# Mutations at the interface of an antibody Fv with Cas2

The target was a putative CRISPR-associated protein Cas2 from Rhodospirillales: MIVICLSDTADRFHGFLRSVMLNVHPGVYVSMDLDKGSRERIWDILTRWWEAEPRGMVLMIHRDTRKSMDLDLRSLGAPKRTIVDYDDHYALRRKATE

The starting binder was an antibody Fv: VH: QITLKESGPTLVKPTQTLTLTCTVSGFSLTSFFVHWIRQPPGKALEWLGVIYISGITFYNAAFMSRLTITKDNSKNQVVLTMNNMDPVDTATYYCARDARQHFAFAYWGQGTLVTVSS VL: DIQMTQSPSSLSASVGDRVTITCKASQDIIYFLAWYQQKPGKAPKLLIYDATNLETGVPDRFSGSGYGTDFTFTISSLQPEDIATYFCQQILLYPLTFGQGTKLEIK

Predicted complex (target, then binder):
Amino acid sequence: MIVICLSDTADRFHGFLRSVMLNVHPGVYVSMDLDKGSRERIWDILTRWWEAEPRGMVLMIHRDTRKSMDLDLRSLGAPKRTIVDYDDHYALRRKATE
Amino acid sequence: QITLKESGPTLVKPTQTLTLTCTVSGFSLTSFFVHWIRQPPGKALEWLGVIYISGITFYNAAFMSRLTITKDNSKNQVVLTMNNMDPVDTATYYCARDARQHFAFAYWGQGTLVTVSS
Amino acid sequence: DIQMTQSPSSLSASVGDRVTITCKASQDIIYFLAWYQQKPGKAPKLLIYDATNLETGVPDRFSGSGYGTDFTFTISSLQPEDIATYFCQQILLYPLTFGQGTKLEIK
């Protein structure tokens, strides 16, 4: 499962994601069927578009059995965050700014 | 000026391992992905795989079991390794970089013909 | 995998003719399509990206159109130097895939 959330991005981001994912809420896109290669290709497209016109925020959430909650987070235009295991429940930790 | 150049052996025997090196200039491997593509004589281009800035790779499933792409950022080199070569693998092998804005392959190496025969 | 079916496989035309080549994708690729020219013994040269946009330095006699699954490449007035093989490519999803090519000859 892959979830992508857009906030205040250019319209082409929405148009692209509607073509490859299900739009379940304004700015929220989901897919159950995209493989790892397709996920990374989609992220590459979003990353290069965002870098060419840095506006708004992109968040991707996907399954990763190597990470806490079996989830990994990636973002553009927002502070990077990591899911951590903390006293029998999960929390978000902000990564150091680069 | 952006350039890519493939180098390595032009003749390989069946079952041997092919190793090709793509040497790049005019851009950094820390900023761009590099793809490998091949073209059997008189046939369509076949995408083999890509190496990302991070070193993560994605391969065409048809070649995945015998294909490895690695890189050395400091030497400006991307290396293709293909195991268990067969005469059907005879092709011109290219490395290519996409254009940042539109993802199409604007920059290609000149290609190297690799012949696989006894 | 996304299959790219290109038509025709070969084509013969006279200088000054209008030439049209088509490419069909097995699924919706939006506008993630490129066209390449390849001359014998040379690497492919990018002509058109995003289905319709000319790459820098490409003559305006070359054009592309289409969206979704059906794409067309046109040379408005064929020149002698346009003898080549032409390929479409989808760039939406891995594995990236190419059409089988159209060999263009001049009568």

The site was largely helical. It combined hydrophobic side chains (Phe16, Val20, Ile42, Ile45, Trp49) with a run of alternating charges (Glu40, Arg41, Asp44, Arg48, Glu51). Binder residues are marked VH or VL, unmarked residues belong to Cas2, and numbering is sequential along each chain. Binding was never measured; all structures and outcomes were computed predictions. Each round mutated the baseline, meaning the best design so far.

## Round 1: VH Phe58Tyr and VL Ile91Met

Combining VH Phe58Tyr with VL Ile91Met gave a predicted loss. In CDR-H2, the newly hydroxylated ring still lay against Gly37 and Glu40 but left Lys36. In CDR-L3, methionine preserved the backbone hydrogen bond to Arg41. VL Leu92 gained a similar bond, but packing against Phe16, Glu40 and Asp44 thinned elsewhere, which may have outweighed it.

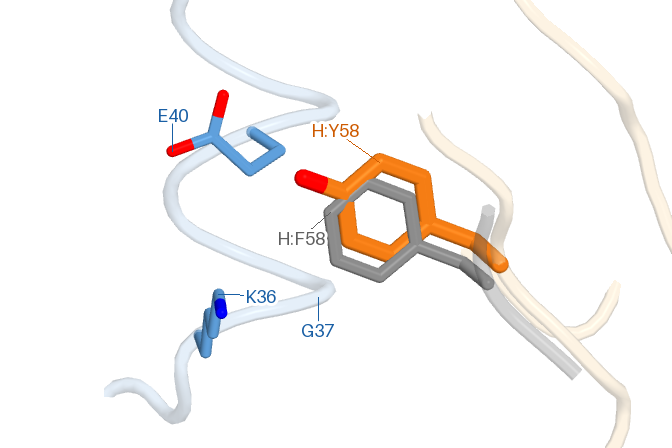
VH Phe58Tyr beside Lys36, Gly37 and Glu40, with the old side chain gray, the new one orange and target residues blue. Only one of the repeated predictions is pictured each time, with dashes for its possible hydrogen bonds; the text counts only contacts that most of the models share.

## Round 2: VL Leu92Ile and VL Tyr94Arg

The variant with VL Leu92Ile and VL Tyr94Arg was expected to be a much weaker binder. In CDR-L3, the leucine had covered Phe16 and Val20, and the tyrosine Gly37 and Arg41. The variant could not be placed reliably, so repulsion between the new arginine and Arg41 remained only a possible cause.

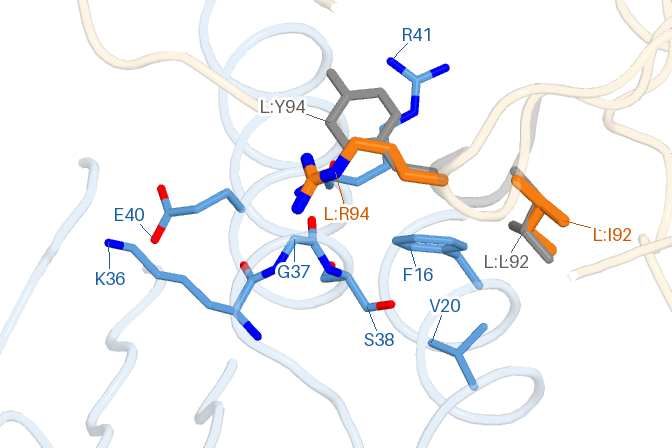
VL Leu92Ile and VL Tyr94Arg, overlaid on the baseline pose near Phe16, Val20, Gly37 and Arg41.

## Round 3: VH Phe33Gln and VH Asp98Pro

A predicted loss followed VH Phe33Gln and VH Asp98Pro. The pair removed a CDR-H1 ring that rested on Asp44 and a CDR-H3 carboxylate that formed a salt bridge with Arg48. Either removal could have mattered, and the new binding geometry was uncertain.

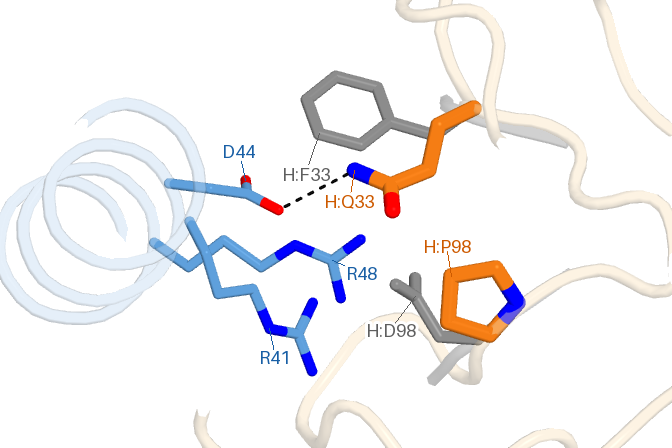
VH Phe33Gln and VH Asp98Pro with Arg41, Asp44 and Arg48.

## Round 4: VL Leu93Phe

VL Leu93Phe brought a predicted gain and entered the baseline. Leucine at this CDR-L3 position had touched only Ser38, whereas phenylalanine also reached Val20, Arg41 and Ile42. The larger ring probably filled a partly hydrophobic space more completely. Nearby, VL Leu92 traded its Val20 contact for a backbone hydrogen bond to Arg41, while VH Tyr52 gained packing and a hydrogen bond with Asp44.

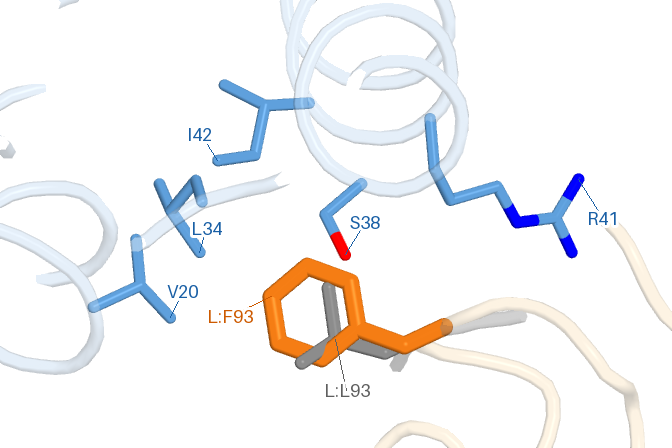
VL Leu93Phe among Val20, Leu34, Ser38, Arg41 and Ile42.

## Round 5: VH Tyr52Arg and VH Phe58His

Together, VH Tyr52Arg and VH Phe58His caused a large predicted loss. The arginine formed a salt bridge with Asp44 but gave up the tyrosine's packing on Glu40 and Asp44. The histidine only grazed Gly37, where phenylalanine had spanned Lys36, Gly37 and Glu40. An added charge pair apparently could not replace broad aromatic contact from CDR-H2.

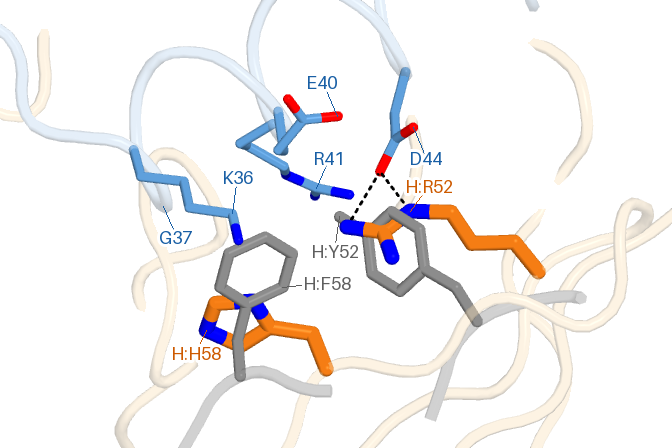
VH Tyr52Arg and VH Phe58His facing Lys36, Gly37, Glu40 and Asp44.

## Round 6: VH Gln101Tyr and VL Leu96Phe

With VH Gln101Tyr and VL Leu96Phe, the Fv was expected to be a stronger binder, and both were carried forward. The CDR-H3 glutamine had made no consistent contact, but tyrosine lay against Arg48, Glu51 and Ala52. In CDR-L3, phenylalanine packed against Arg41, which leucine had only brushed. VH Phe103 also reached Trp49, although it and VH Tyr52 left Asp44. Aromatic faces suit arginine's long, flat-ended side chain, so either new ring may have contributed.

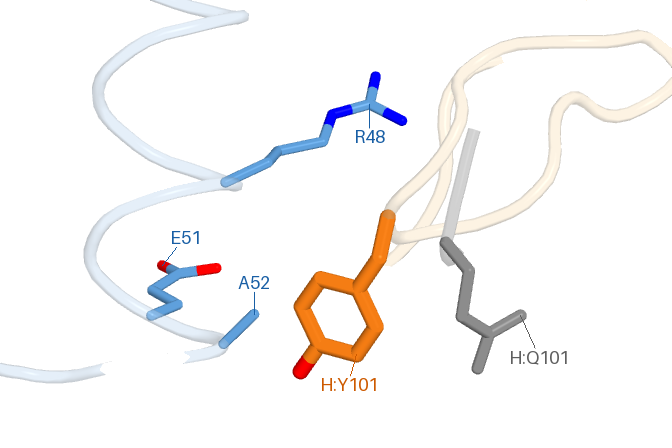
VH Gln101Tyr beside Arg48, Glu51 and Ala52.

## Round 7: VL Phe93Tyr

VL Phe93Tyr produced a large predicted loss. The phenylalanine had nestled among Val20, Ser38, Arg41 and Ile42, and adding a hydroxyl left the complex without a dependable arrangement. Burying a polar group beside valine and isoleucine may have been too costly.

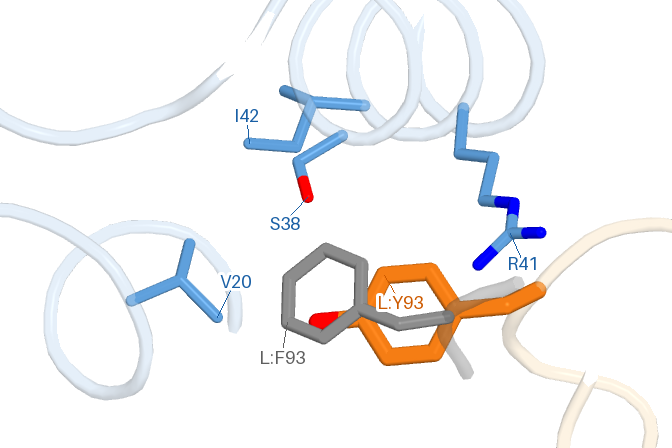
VL Phe93Tyr with Val20, Ser38, Arg41 and Ile42.

## Round 8: VH Asp98Glu and VH His102Leu

The CDR-H3 mutations VH Asp98Glu and VH His102Leu yielded a predicted gain and joined the baseline. Aspartate had formed a salt bridge with Arg48 alone. Glutamate, one methylene longer, paired with both Arg41 and Arg48 and packed along the latter, despite approaching the like-charged Asp44. The leucine's backbone formed a hydrogen bond to Arg48, whereas histidine had lacked a stable contact. Fuller engagement of the arginines was a likely explanation, though neither mutation was tested alone.

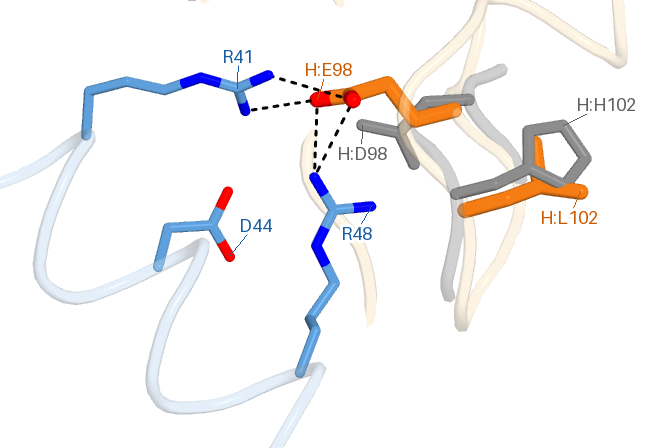
VH Asp98Glu and VH His102Leu near Arg41, Asp44 and Arg48.

## Round 9: VL Phe32Tyr

The VL Phe32Tyr variant was expected to be a far weaker binder. This CDR-L1 ring had contacted Phe16, Ile45 and Trp49. Tyrosine kept Phe16 and formed a hydrogen bond to Ser19, but left Ile45 and Trp49 as the Fv shifted. The polar contact seemed a poor exchange for hydrophobic burial.

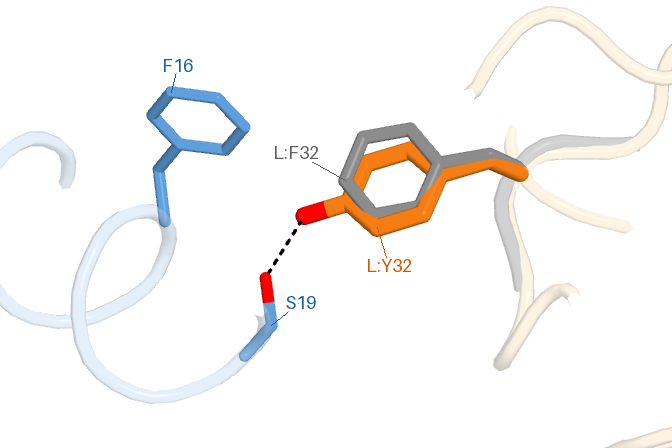
VL Phe32Tyr near Phe16 and Ser19, with the baseline binder overlaid on the new pose.

## Round 10: VH Phe33Arg and VH Phe58Asp

For VH Phe33Arg with VH Phe58Asp, the predicted loss was large. Arginine replaced ring packing on Asp44 with a salt bridge, but came close to Arg41 and Arg48, which probably repelled it. Aspartate lost Lys36 and Glu40 and scarcely reached Gly37. The Fv shifted, and VL Tyr94 no longer rested on Arg41.

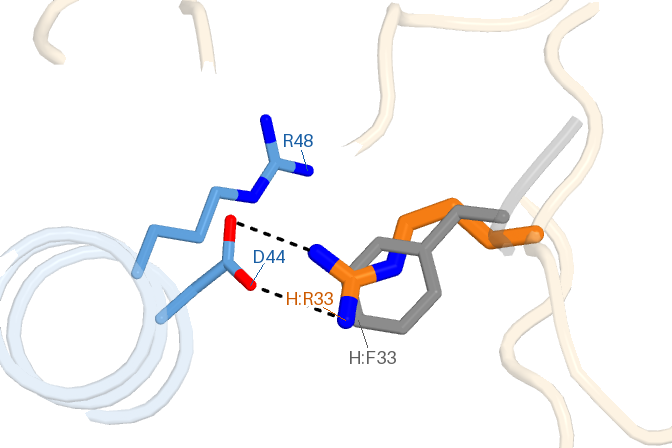
VH Phe33Arg beside Asp44 and Arg48.

## Round 11: VH Tyr52Phe and VH Glu98Pro

Pairing VH Tyr52Phe with VH Glu98Pro led to a large predicted loss. Proline retained none of the glutamate's contacts, and the Fv adopted a different pose, with VH Phe52 against Gly15 instead of Glu40. Losing both salt bridges may have released the binder, although the missing hydroxyl could also have mattered.

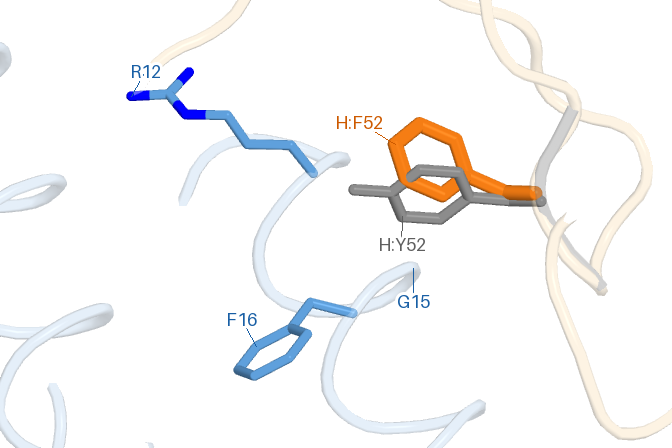
VH Tyr52Phe near Arg12, Gly15 and Phe16, with the baseline binder overlaid on the new pose.

## Round 12: VH Tyr52Leu and VL Tyr94Asp

VH Tyr52Leu and VL Tyr94Asp were expected to make a much weaker binder. They removed the rings lying on Glu40 and on Gly37 and Arg41, respectively, and no reliable pose emerged. An acid near Arg41 might seem complementary, but here it apparently did not compensate for the lost aromatic surfaces.

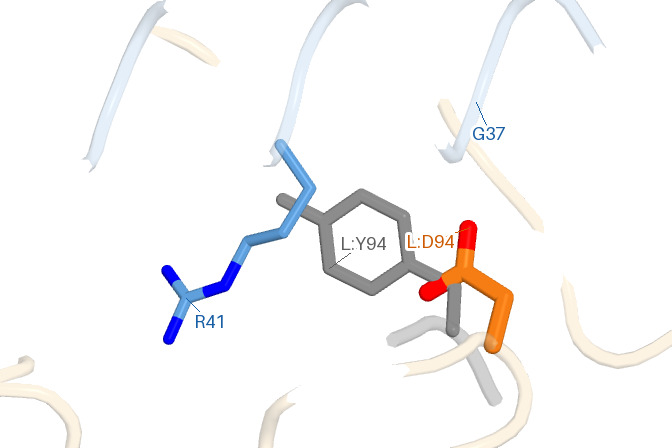
VL Tyr94Asp, overlaid on the baseline pose beside Gly37 and Arg41.

## Round 13: VH Glu98Phe and VL Phe93His

A large predicted loss accompanied VH Glu98Phe and VL Phe93His. The first removed the charge partner of Arg41 and Arg48, and the second put a more polar ring where phenylalanine had met Val20 and Ile42. Both were plausible causes, but the complex was too uncertain to interpret.

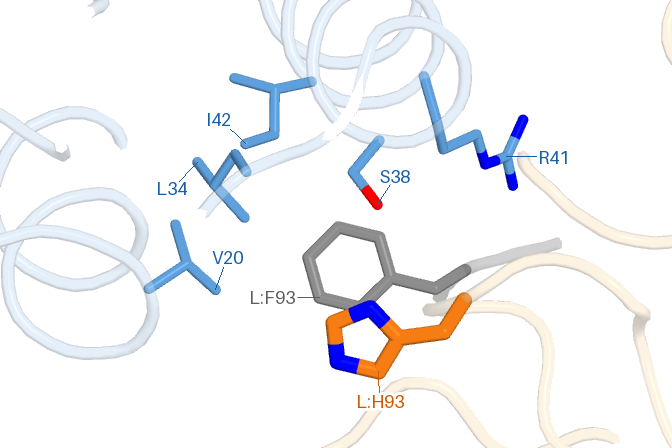
VL Phe93His, overlaid on the baseline pose among Val20, Ser38, Arg41 and Ile42.

## Round 14: VL Ile91Glu

On its own, VL Ile91Glu gave a large predicted loss. The backbone hydrogen bond to Arg41 disappeared, and the Fv settled differently, with the glutamate making no lasting target contact. Because that bond had not involved the side chain, the contacts did not explain why isoleucine was preferred.

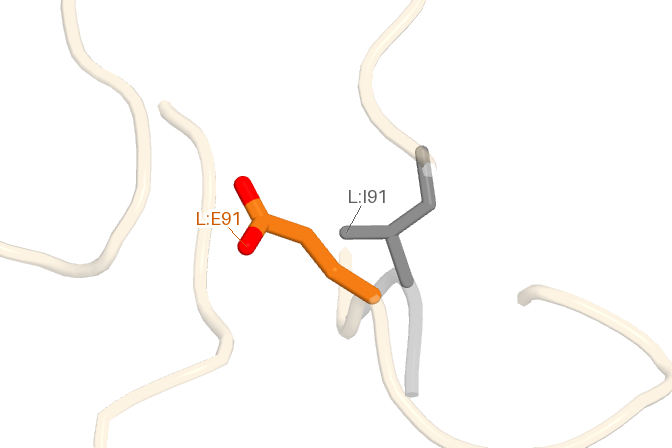
VL Ile91Glu, with the baseline binder overlaid on the new pose and no target residue close enough to draw.

## Round 15: VL Ile91Phe and VL Phe93Asn

An Fv bearing VL Ile91Phe and VL Phe93Asn was expected to be a far weaker binder. Its placement was unresolved. The small, polar asparagine probably could not replace the ring against Val20 and Ile42, while extra bulk at VL position 91 may have disturbed the backbone bond to Arg41.

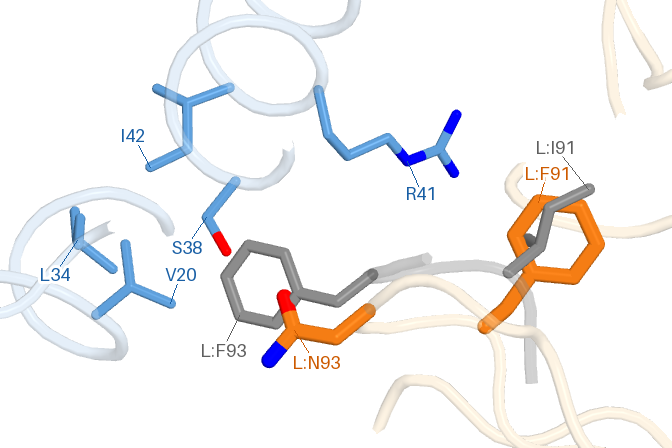
VL Phe93Asn and VL Ile91Phe with Val20, Ser38, Arg41 and Ile42.

## Round 16: VH Tyr101Asp and VL Phe93Trp

VH Tyr101Asp with VL Phe93Trp left predicted binding about unchanged, and the baseline was retained. Aspartate lost the tyrosine's contacts with Glu51 and Ala52. Tryptophan kept Val20, Ser38 and Ile42 but not Arg41, and VH Arg100 gained a backbone hydrogen bond to Arg48. Either both mutations were tolerated or their effects offset each other.

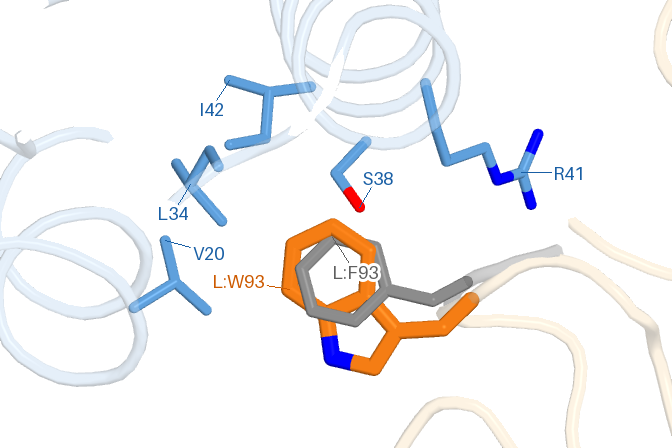
VL Phe93Trp among Val20, Leu34, Ser38, Arg41 and Ile42.

## Round 17: VH Glu98Lys

The charge reversal VH Glu98Lys resulted in a large predicted loss. No trustworthy pose was obtained, but lysine would bring positive charge to the place where glutamate had bridged Arg41 and Arg48. As a single mutation, it offered the most direct support for an acid at this position.

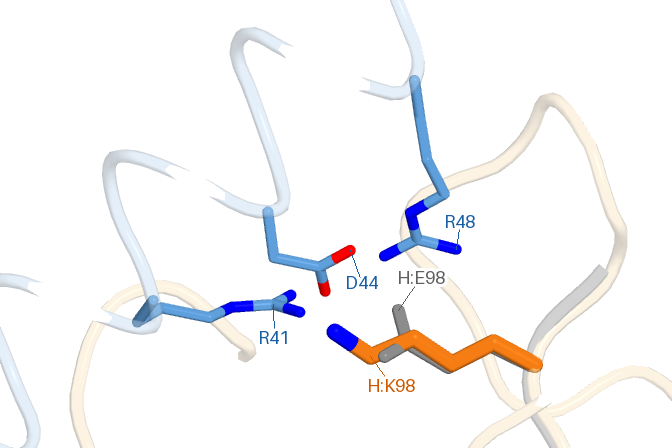
VH Glu98Lys, overlaid on the baseline pose near Arg41, Asp44 and Arg48.

## Round 18: VH Glu98Phe and VH Tyr101Glu

With VH Glu98Phe and VH Tyr101Glu, a much weaker binder was expected. The pair removed the acid that engaged both arginines and the ring on Glu51 and Ala52, leaving the pose in doubt. Since round 16 had accommodated an acid at VH position 101, the missing salt bridges were the likelier cause.

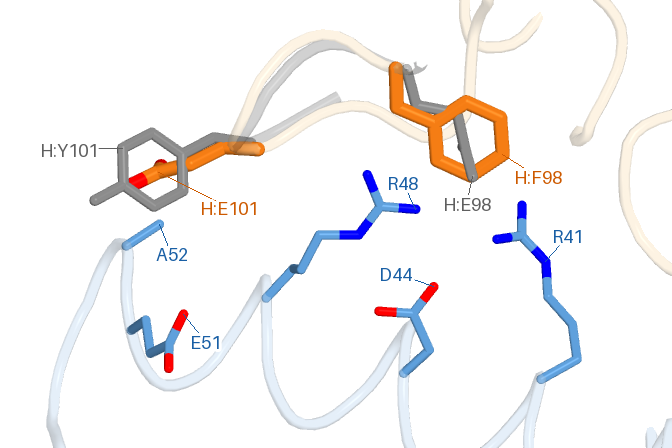
VH Glu98Phe and VH Tyr101Glu, overlaid on the baseline pose near Arg41, Arg48, Glu51 and Ala52.

## The design with VH Asp98Glu, Gln101Tyr and His102Leu, and VL Leu93Phe and Leu96Phe

The best design was the baseline established in round 8, which was expected to be a far stronger binder than the starting Fv: VH: QITLKESGPTLVKPTQTLTLTCTVSGFSLTSFFVHWIRQPPGKALEWLGVIYISGITFYNAAFMSRLTITKDNSKNQVVLTMNNMDPVDTATYYCAREARYLFAFAYWGQGTLVTVSS VL: DIQMTQSPSSLSASVGDRVTITCKASQDIIYFLAWYQQKPGKAPKLLIYDATNLETGVPDRFSGSGYGTDFTFTISSLQPEDIATYFCQQILFYPFTFGQGTKLEIK

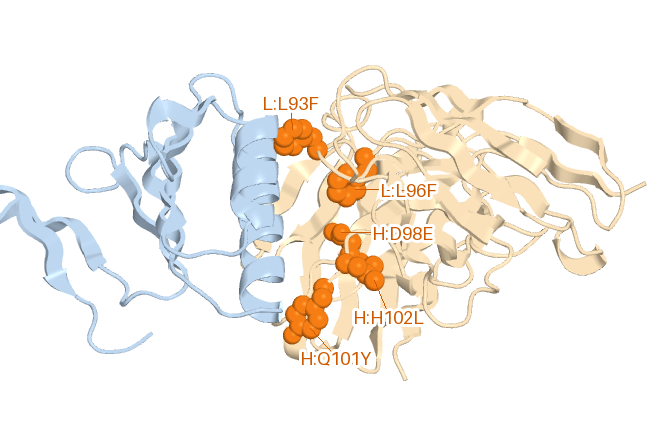
The whole complex, with Cas2 pale blue, the Fv pale orange and side chains that differ from the start as orange spheres.

The predictions favored an interface organized around Arg41 and Arg48. An acid at VH position 98 suited them, with glutamate reaching both. Backbone hydrogen bonds held Arg41 through VL Ile91 and VL Leu92, and Arg48 through VH Ala99 and VH Leu102, while VL Tyr94, VL Phe96 and VH Phe103 supplied aromatic packing.

On the hydrophobic surface, the predictions favored phenylalanine at VL position 93, against Val20 and Ile42, and at VL position 32, against Phe16, Ile45 and Trp49. Tryptophan was a possible alternative at VL position 93, and VH Tyr101 appeared replaceable, although these were tested together. The rings at VH positions 33, 52 and 58 seemed worth keeping, also on the evidence of paired mutations.

The clearest changes to avoid, each a large predicted loss by itself, were tyrosine at VL position 32 or 93, glutamate at VL position 91 and lysine at VH position 98. Variants that exchanged aromatic packing for a salt bridge to Asp44 were also disfavored.